# Side-chain swaps in a minibinder against the pG1 domain of Rho GTPase-activating protein 5

The target is the pG1 pseudoGTPase domain of human Rho GTPase-activating protein 5.

Target sequence: STNIDKVNLFILGKDGLAQELANEIRTQSTDDEYALDGKIYELDLRPVDAKSPYFLSQLWTAAFKPHGCFCVFNSIESLSFIGEFIGKIRTEASQIRKDKYMANLPFTLILANQRDSISKNLPILRHQGQQLANKLQCPFVDVPAGTYPRKFNETQIKQALRGVLESVKHNLDV

Starting binder sequence: SEKAKEEAELVQDYANYMISKADPNNGVQAQIISLLRELVEAIKADEQGRMMFFEVFFTWWMEGDKEKALALLKELKAYLKARGLQ

The two are predicted to dock like this:
């Protein structure tokens, strides 16, 4: 048997998007083991509704120490909320909790670019998502719909996971 | 339990932060300061009390609605009193 790295991820989104993304990642897993780039990871995915007043307590108080957080959006409104949320979490970690680990928690912005999201706003949304990601120094991943019956393109999901898993490996080695 | 200990520490940190940032010359915020100092130990001791307080902090910090936060804190006080913890 090999050592399998356990990776804890919060997924934040509105209108069920976080749960949908978690479900898709689990579909790509076998018994909670996710294979990526020749390695196998045990992913503990915790989707959370962005409007829950208990999300902050869930983030900080479980025995679950997150290694990263995916923030998934599909609208200008949800993108704006995510930007404010990430800013407040970083402030809370540094100013309130004095927690250097959580102050450096990797965030990844994920655009849920669904096929039936036929909107003249999509190019604007994508551009603003990239601008916010640059401002917050976070990766940005545009995830279109996958091939039926997948709701999310597998290649782009792997790209998002690769980013956070590389960050986890770096922290574990230090 | 480890969860209860972590939640109590979080309650304390949040309460300390609110007190440190509240404007004592503002009537709503002054009432919040007073209630926090009165209630924090009872809040830390009760699981439901801690959950109610996290909603108070979320309202204060994330929503920026200090009047609603005060109303929720008054509800929390009534709850603790009914539980015999205050």
């Amino acid at each position: 048997s090999t050592n399998i790295d356990k990776v804890n991820l919060f997924i934040l989104g509105k209108d069920g998007l976080a749960q949908e993304l978690a479900n898709e990642i689990r579909t790509q897993s076998t018994d909670d083991e996710y294979a990526l780039d020749g390695k196998i990871y045990e992913l503990d995915l915790r989707p959370v509704d962005a409007k829950s007043p208990y999300f902050l307590s869930q983030l900080w108080t479980a025995a679950f120490k997150p290694h990263g957080c995916f923030c998934v959006f599909n609208s200008i409104e949800s993108l704006s909320f995510i930007g404010e949320f990430i800013g407040k979490i970083r402030t809370e970690a540094s100013q309130i909790r004095k927690d250097k680990y959580m102050a450096n928690l990797p965030f990844t912005l994920i655009l849920a670019n669904q096929r039936d999201s036929i909107s003249k706003n999509l190019p604007i949304l994508r551009h603003q998502g990239q601008q916010l990601a640059n401002k917050l120094q976070c990766p940005f991943v545009d995830v279109p719909a996958g091939t039926y019956p997948r709701k999310f393109n597998e290649t782009q999901i792997k790209q998002a996971l690769r980013g956070v898993l590389e960050s986890v490996k770096h922290n574990l080695d230090v | 339990s480890e969860k209860a200990k972590e939640e109590a520490e979080l309650v304390q940190d949040y309460a300390n932060y609110m007190i440190s940032k509240a404007d004592p010359n503002n009537g709503v915020q002054a009432q919040i300061i007073s209630l926090l100092r009165e209630l924090v130990e009872a809040i830390k001791a009760d699981e439901q009390g801690r959950m109610m307080f996290f909603e108070v902090f979320f309202t204060w910090w994330m929503e920026g609605d200090k009047e609603k936060a005060l109303a929720l804190l008054k509800e929390l006080k009534a709850y603790l009193k009914a539980r015999g913890l205050q």

All structures and binding effects described here are predicted by computation, and none has been measured in a laboratory.

1. Carrying Y14Q/L85R, the binder is predicted to bind as poorly as the running best, here the starting design. The swaps put an amide in its first helix and a positive charge in its terminal loop. Neither design can be placed reliably on the target, so there are no contacts to compare, and the starting design stays.

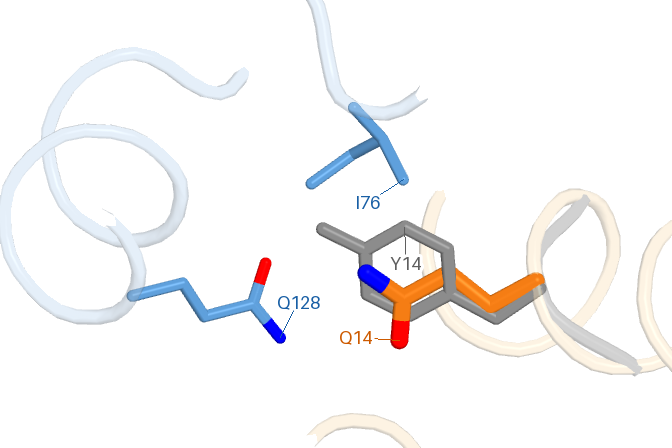
Y14Q near target Ile76 and Gln128 (blue), with the old side chain in gray, the new in orange, and the old binder overlaid on the new pose. Only one of the repeated predictions is pictured each time, with dashes for its possible hydrogen bonds; the discussion ignores those that don't recur across predictions.

2. The E6A/Y14M mutant is compared with the running best, and its predicted binding is judged equally poor. Trading an acid and an aromatic ring in the binder's first helix for nonpolar side chains leaves its position on the target uncertain. Neither swap is kept.

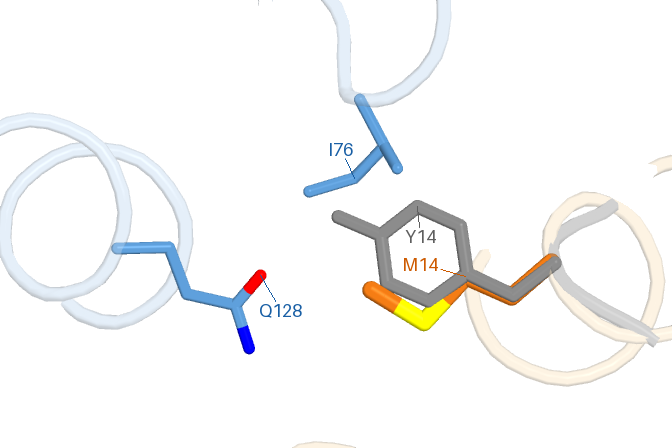
Y14M near target Ile76 and Gln128, with the old binder overlaid on the new pose.

3. In the modelling, F58V/W61Q appears neutral, leaving binding as poor as that of the running best. Two aromatic residues in the binder's third helix give way to a small branched side chain and an amide. No dependable interface emerges, and the starting design remains.

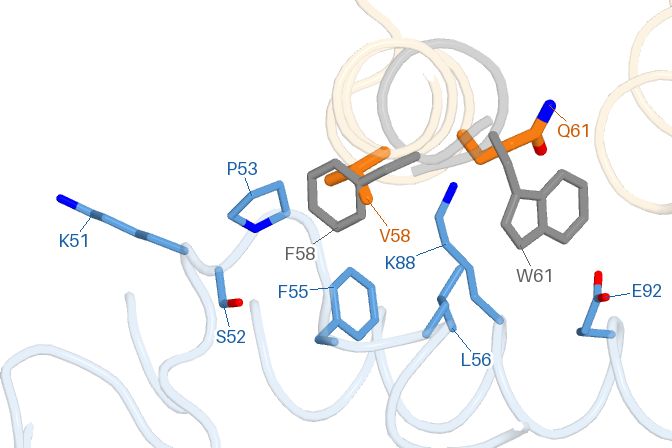
F58V/W61Q with target residues including Pro53, Phe55, Leu56, Lys88 and Glu92.

4. Judged against the running best, the E7H/M62W mutant's predicted hold on the target is neither firmer nor looser. An imidazole in the first helix and a bulky indole in the third still give the binder no well-defined placement. Both swaps are dropped.

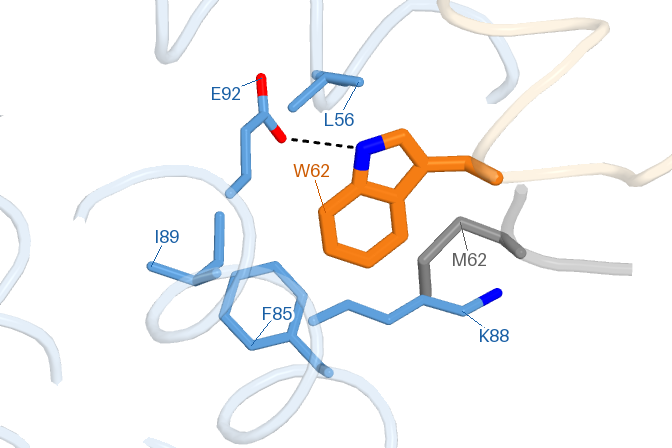
M62W with target Leu56, Phe85, Lys88, Ile89 and Glu92.

5. Carrying F58Y, the binder is improved in predicted binding over the running best, and it now adopts a credible position. Its Tyr58, in the third helix, hydrogen-bonds to the backbone of target Ala50 and lies against target Ser52, Pro53 and Phe55. Tyrosine differs from phenylalanine only by a hydroxyl, which plausibly fixes the ring against a target loop whose backbone is free to take a partner. This mutant becomes the running best.

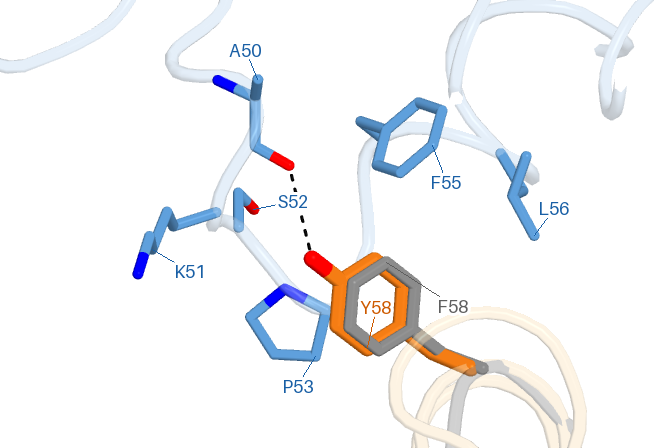
F58Y with target residues including Ala50, Ser52, Pro53 and Phe55.

6. The Y14M/Q29E mutant is assessed against the running best, and its computed binding is judged far worse. Binder Tyr14 had hydrogen-bonded to target Glu92 and rested against target Ile96, whereas Gln29, in the binder's second helix, had no lasting contact. The mutant loses its defined placement. Removing the tyrosine contacts may be responsible, but the added charge could also contribute. Neither swap is kept.

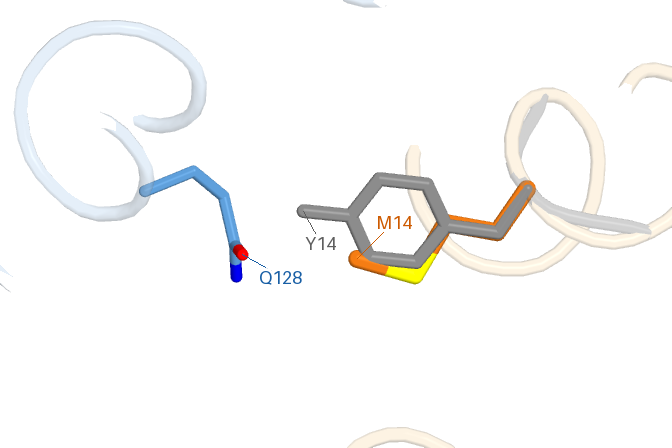
Y14M near target Gln128, with the old binder overlaid on the new pose.

7. In the calculations, M62A appears to compromise binding severely relative to the running best. Met62, in the binder's third helix, had reached target Phe55, Phe85 and Lys88, and with alanine no reliable complex is found. A methyl group is probably too short to fill the space beside those aromatic rings. Methionine stays.

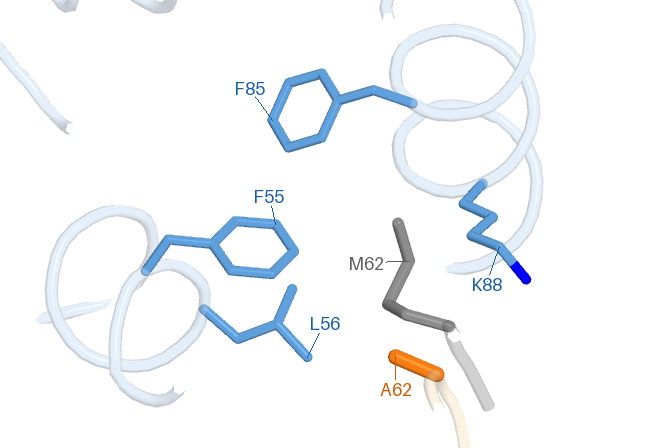
M62A with target Phe55, Leu56, Phe85 and Lys88.

8. Judged against the running best, the E6A/A22L mutant's modelled hold is firmer. In the binder's first helix, Glu6 had only grazed target Thr61 and Ala62, whereas Ala6 sits against that threonine. Alanine favors helices and may let the surfaces approach without burying a charge. Binder position 22, in a loop, makes no persistent contact before or after. The two contributions cannot be separated, and both swaps enter the running best.

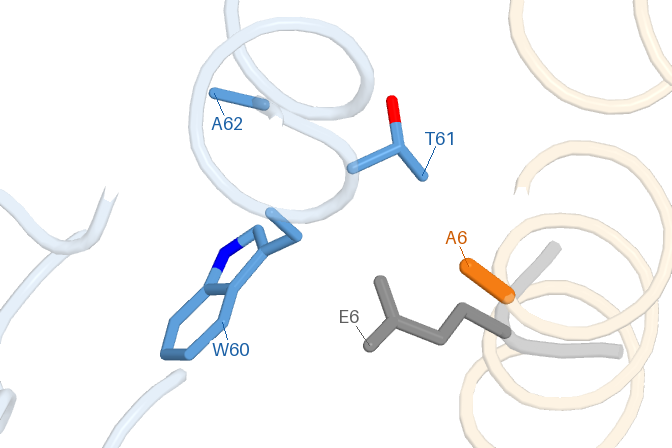
E6A with target Trp60, Thr61 and Ala62.

9. Carrying M62F/E67D, the binder is impaired in predicted binding relative to the running best. Its Met62 had touched target Leu56, Phe81, Phe85 and Lys88. Phe62 keeps the last two and adds target Glu84, suggesting that a rigid ring fits this hydrophobic patch less well than a flexible chain. Binder Tyr58 also loses its backbone hydrogen bond, although new bonds form to target Gln95 and Tyr54. Position 67, in the binder's fourth helix, has no regular partner on the target but may share in the effect. Both swaps are discarded.

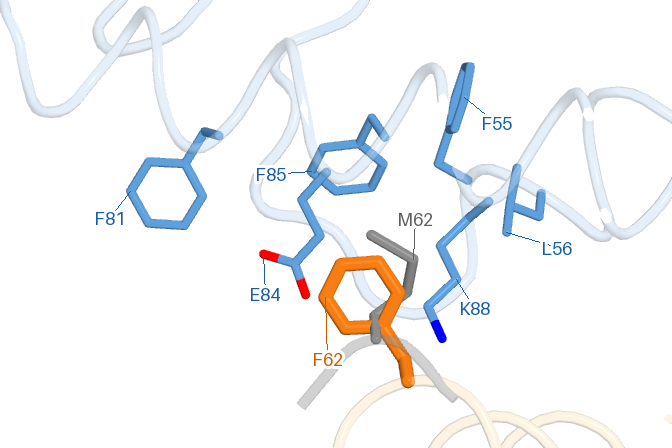
M62F with target residues including Leu56, Phe81, Glu84, Phe85 and Lys88.

10. The Y14F/W61F mutant is compared with the running best, and its predicted binding is judged far worse. The binder loses the Tyr14 hydroxyl that had bonded to target Glu92. Its Trp61, which had contacted target Lys88 and Thr91 and shared a backbone hydrogen bond with the lysine, shrinks to a single ring. Either change could explain why the binder no longer settles in place, and neither is kept.

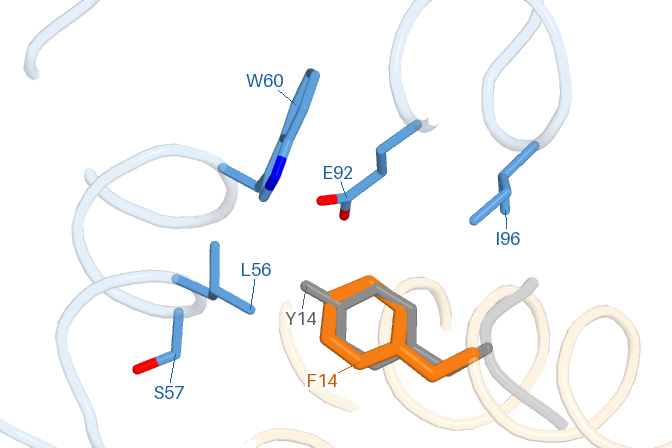
Y14F with target Leu56, Ser57, Trp60, Glu92 and Ile96.

11. In the modelling, L10N/F54N appears roughly neutral for binding against the running best. Binder Leu10 had lain against target Ser57, Trp60 and Arg97, and binder Phe54 against the same serine, while the asparagines make only glancing contact. The salt bridge from binder Asp13 to target Arg97 disappears, along with some packing at target Thr61 and Pro53. New hydrogen bonds from binder Tyr14 to target Arg97 and binder Glu55 to target Tyr54 may compensate. The running best is unchanged.

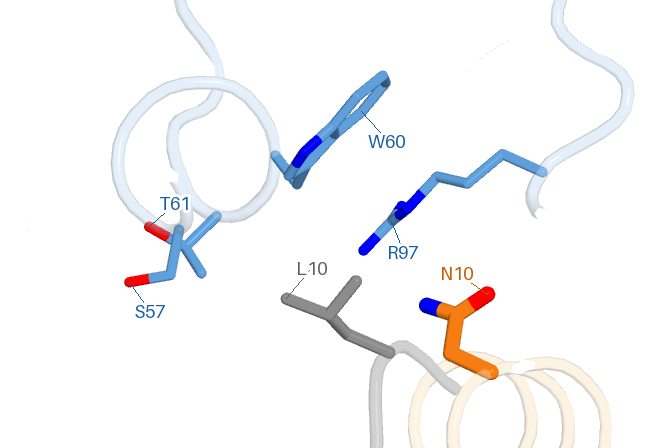
L10N with target Ser57, Trp60, Thr61 and Arg97.

12. Judged against the running best, the Q29E mutant's predicted hold is looser. Neither side chain at this second-helix position engages the target, so direct contacts do not explain the result. Elsewhere, the backbone hydrogen bonds linking binder Tyr58 to target Ala50 and binder Trp61 to target Lys88 are lost, and binder Glu55 shifts from target Pro53 to Tyr54. The effect may be indirect, and the swap is dropped.

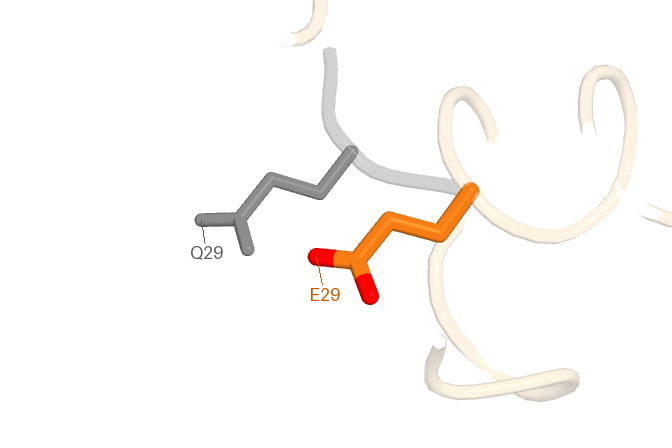
Q29E, with no target residue near enough to be drawn.

13. Carrying Y58F, the binder is greatly impaired in predicted binding relative to the running best. Its Tyr58 had bonded to the backbone of target Ala50 while resting on target Ser52 and Pro53. Without the hydroxyl, the placement becomes uncertain again. This mirrors mutant 5 and suggests that an aromatic ring alone is insufficient beside this loop. Tyrosine is retained.

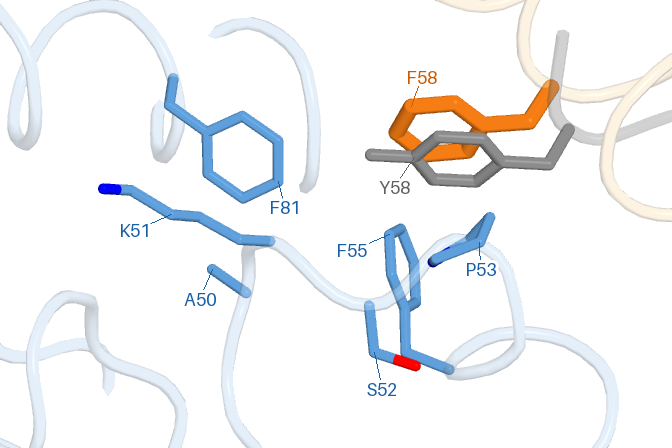
Y58F with target residues including Ala50, Ser52, Pro53 and Phe55.

14. The Y14M/Q29E mutant is assessed against the current running best, and its computed binding is judged far better. Binder Met14 gives up the tyrosine's contacts with target Glu92 and Ile96 and lies against target Trp60, a favorable pairing of thioether and aromatic ring. Binder Tyr17 takes over the hydrogen bond to target Glu92 and also meets target Gln95, while the third helix sheds some contact with target Thr91 and Leu56. Binder Glu29 stays off the interface and was unfavorable alone, which points to Y14M as the source of the gain. The same pair fared far worse in mutant 6, so its benefit evidently depends on the E6A/A22L background. Both swaps join the running best.

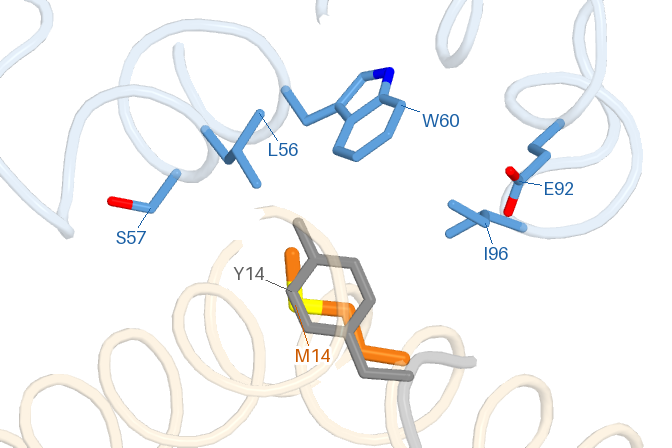
Y14M with target Leu56, Ser57, Trp60, Glu92 and Ile96.

15. In the calculations, K21Q/E55L appears to compromise binding severely relative to the running best. Lys21, in the binder's first helix, had hydrogen-bonded to target Gln95, and Glu55, in its third, had leaned on target Pro53. The mutant has no trustworthy placement. Glutamine may fall short of the lysine's partner, or leucine may suit its site poorly, but the effects are not separable. Both swaps are rejected.

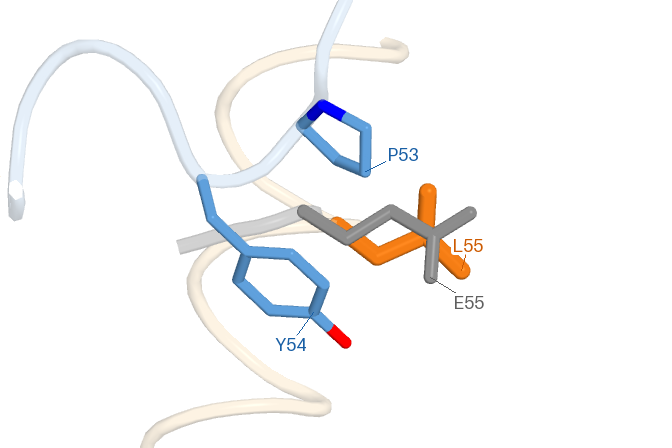
E55L with target Pro53 and Tyr54.

16. Judged against the running best, the M51V mutant's modelled hold is slightly looser. In the binder's third helix, Val51 makes fuller contact with target Tyr54 than Met51 did, and contacts also appear at target Leu56 and Phe81. However, binder Glu55 and Tyr58 both leave target Pro53, a loss that may narrowly outweigh those gains. Methionine stays.

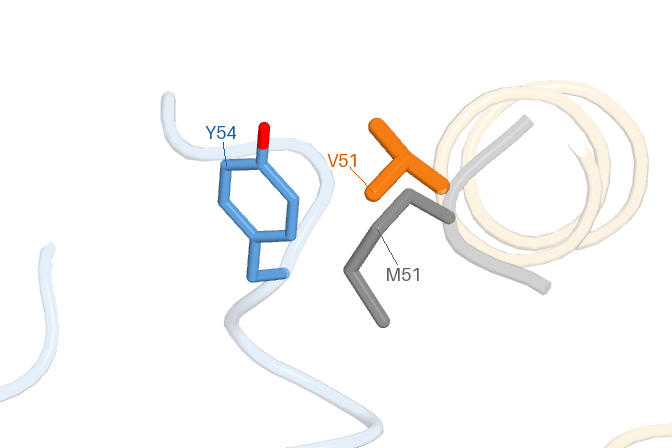
M51V with target Tyr54.

17. Carrying Y17V, the binder is greatly impaired in predicted binding relative to the running best. Its first-helix Tyr17 had hydrogen-bonded to target Glu92 and stretched along target Gln95 and Ile96. Valine has neither the reach nor the hydroxyl, and it is less favorable in a helix, which together probably explain the loss of a defined complex. The swap is dropped.

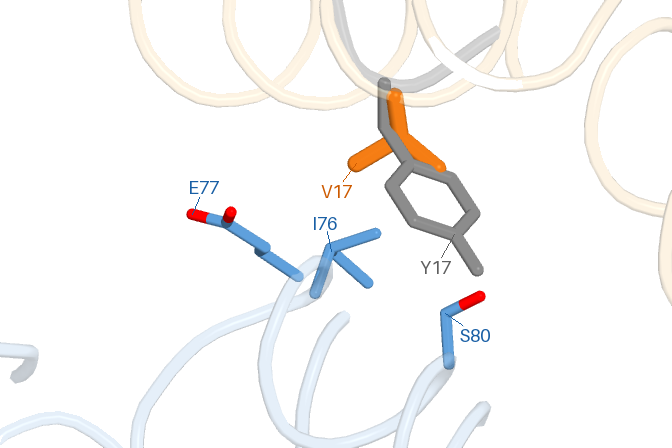
Y17V near target Ile76, Glu77 and Ser80, with the old binder overlaid on the new pose.

18. The W61F/E63L mutant is compared with the running best, and its predicted binding is judged far worse. Binder Trp61 had nestled among target Leu56, Lys88, Ile89, Glu92 and Ile96, with a hydrogen bond to the glutamate and a backbone bond to the lysine. Phenylalanine is smaller and lacks the indole NH, and the mutant cannot be positioned reliably. Binder Glu63 had no stable target contact, making W61F the likelier cause, though it is never tested alone. Neither swap is kept.

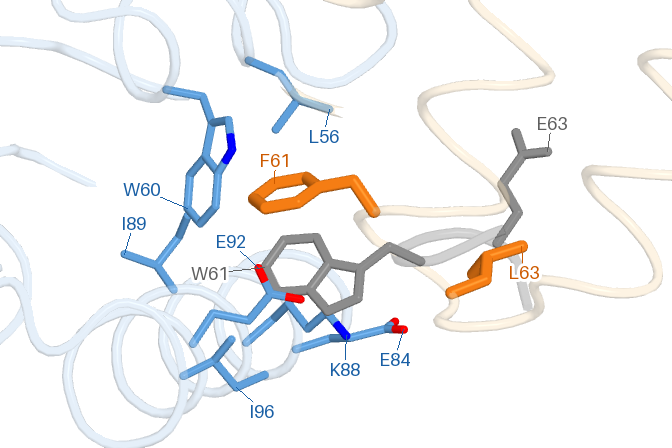
W61F/E63L with target residues including Leu56, Lys88, Ile89, Glu92 and Ile96.

The best design overall is mutant 14, which carries E6A/Y14M/A22L/Q29E/F58Y. It is predicted to bind far better than the starting design, and its interface is modelled with moderate confidence.

Final binder sequence: SEKAKAEAELVQDMANYMISKLDPNNGVEAQIISLLRELVEAIKADEQGRMMFFEVFYTWWMEGDKEKALALLKELKAYLKARGLQ

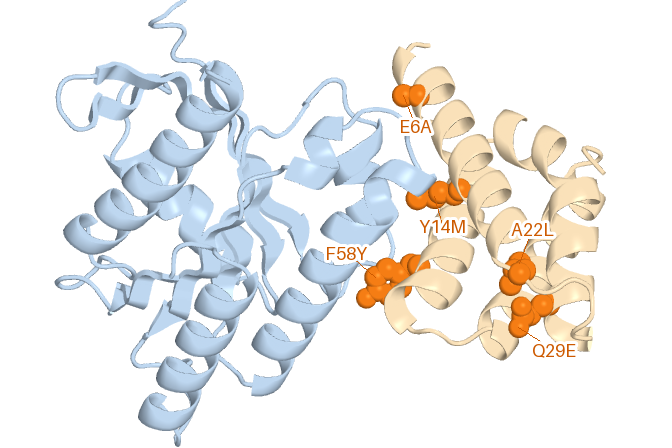
The final complex, with the target in pale blue, the binder in pale orange and side chains that differ from the start as orange spheres.

The predictions favor a binder whose first and third helices present large hydrophobic side chains, several of them also able to hydrogen-bond. On the third helix, position 58 needs tyrosine beside target Pro53 and Phe55. Its bond to target Ala50 is absent from the final model, so that bond may not be the whole reason. Position 62 suits a long, flexible methionine against target Phe81 and Phe85. Position 61 appears to need tryptophan between target Leu56 and the helix bearing Lys88 to Ile96, though that evidence comes from paired swaps.

On the binder's first helix, the predictions favor Tyr17 bonded to target Glu92 and, once Ala6 and Leu22 are present, Met14 against target Trp60. Binder Lys21 and Glu55 are best retained for their contacts with target Gln95 and Pro53, whereas binder positions 10 and 54 jointly tolerate asparagine. The models disfavor shortening binder residues 17 or 62, removing the hydroxyl at 58, and the tested combinations that put phenylalanine at 61 or 62. Binder Glu29 is carried in the final design but is unfavorable as a single swap, so it should not be read as a requirement of this target.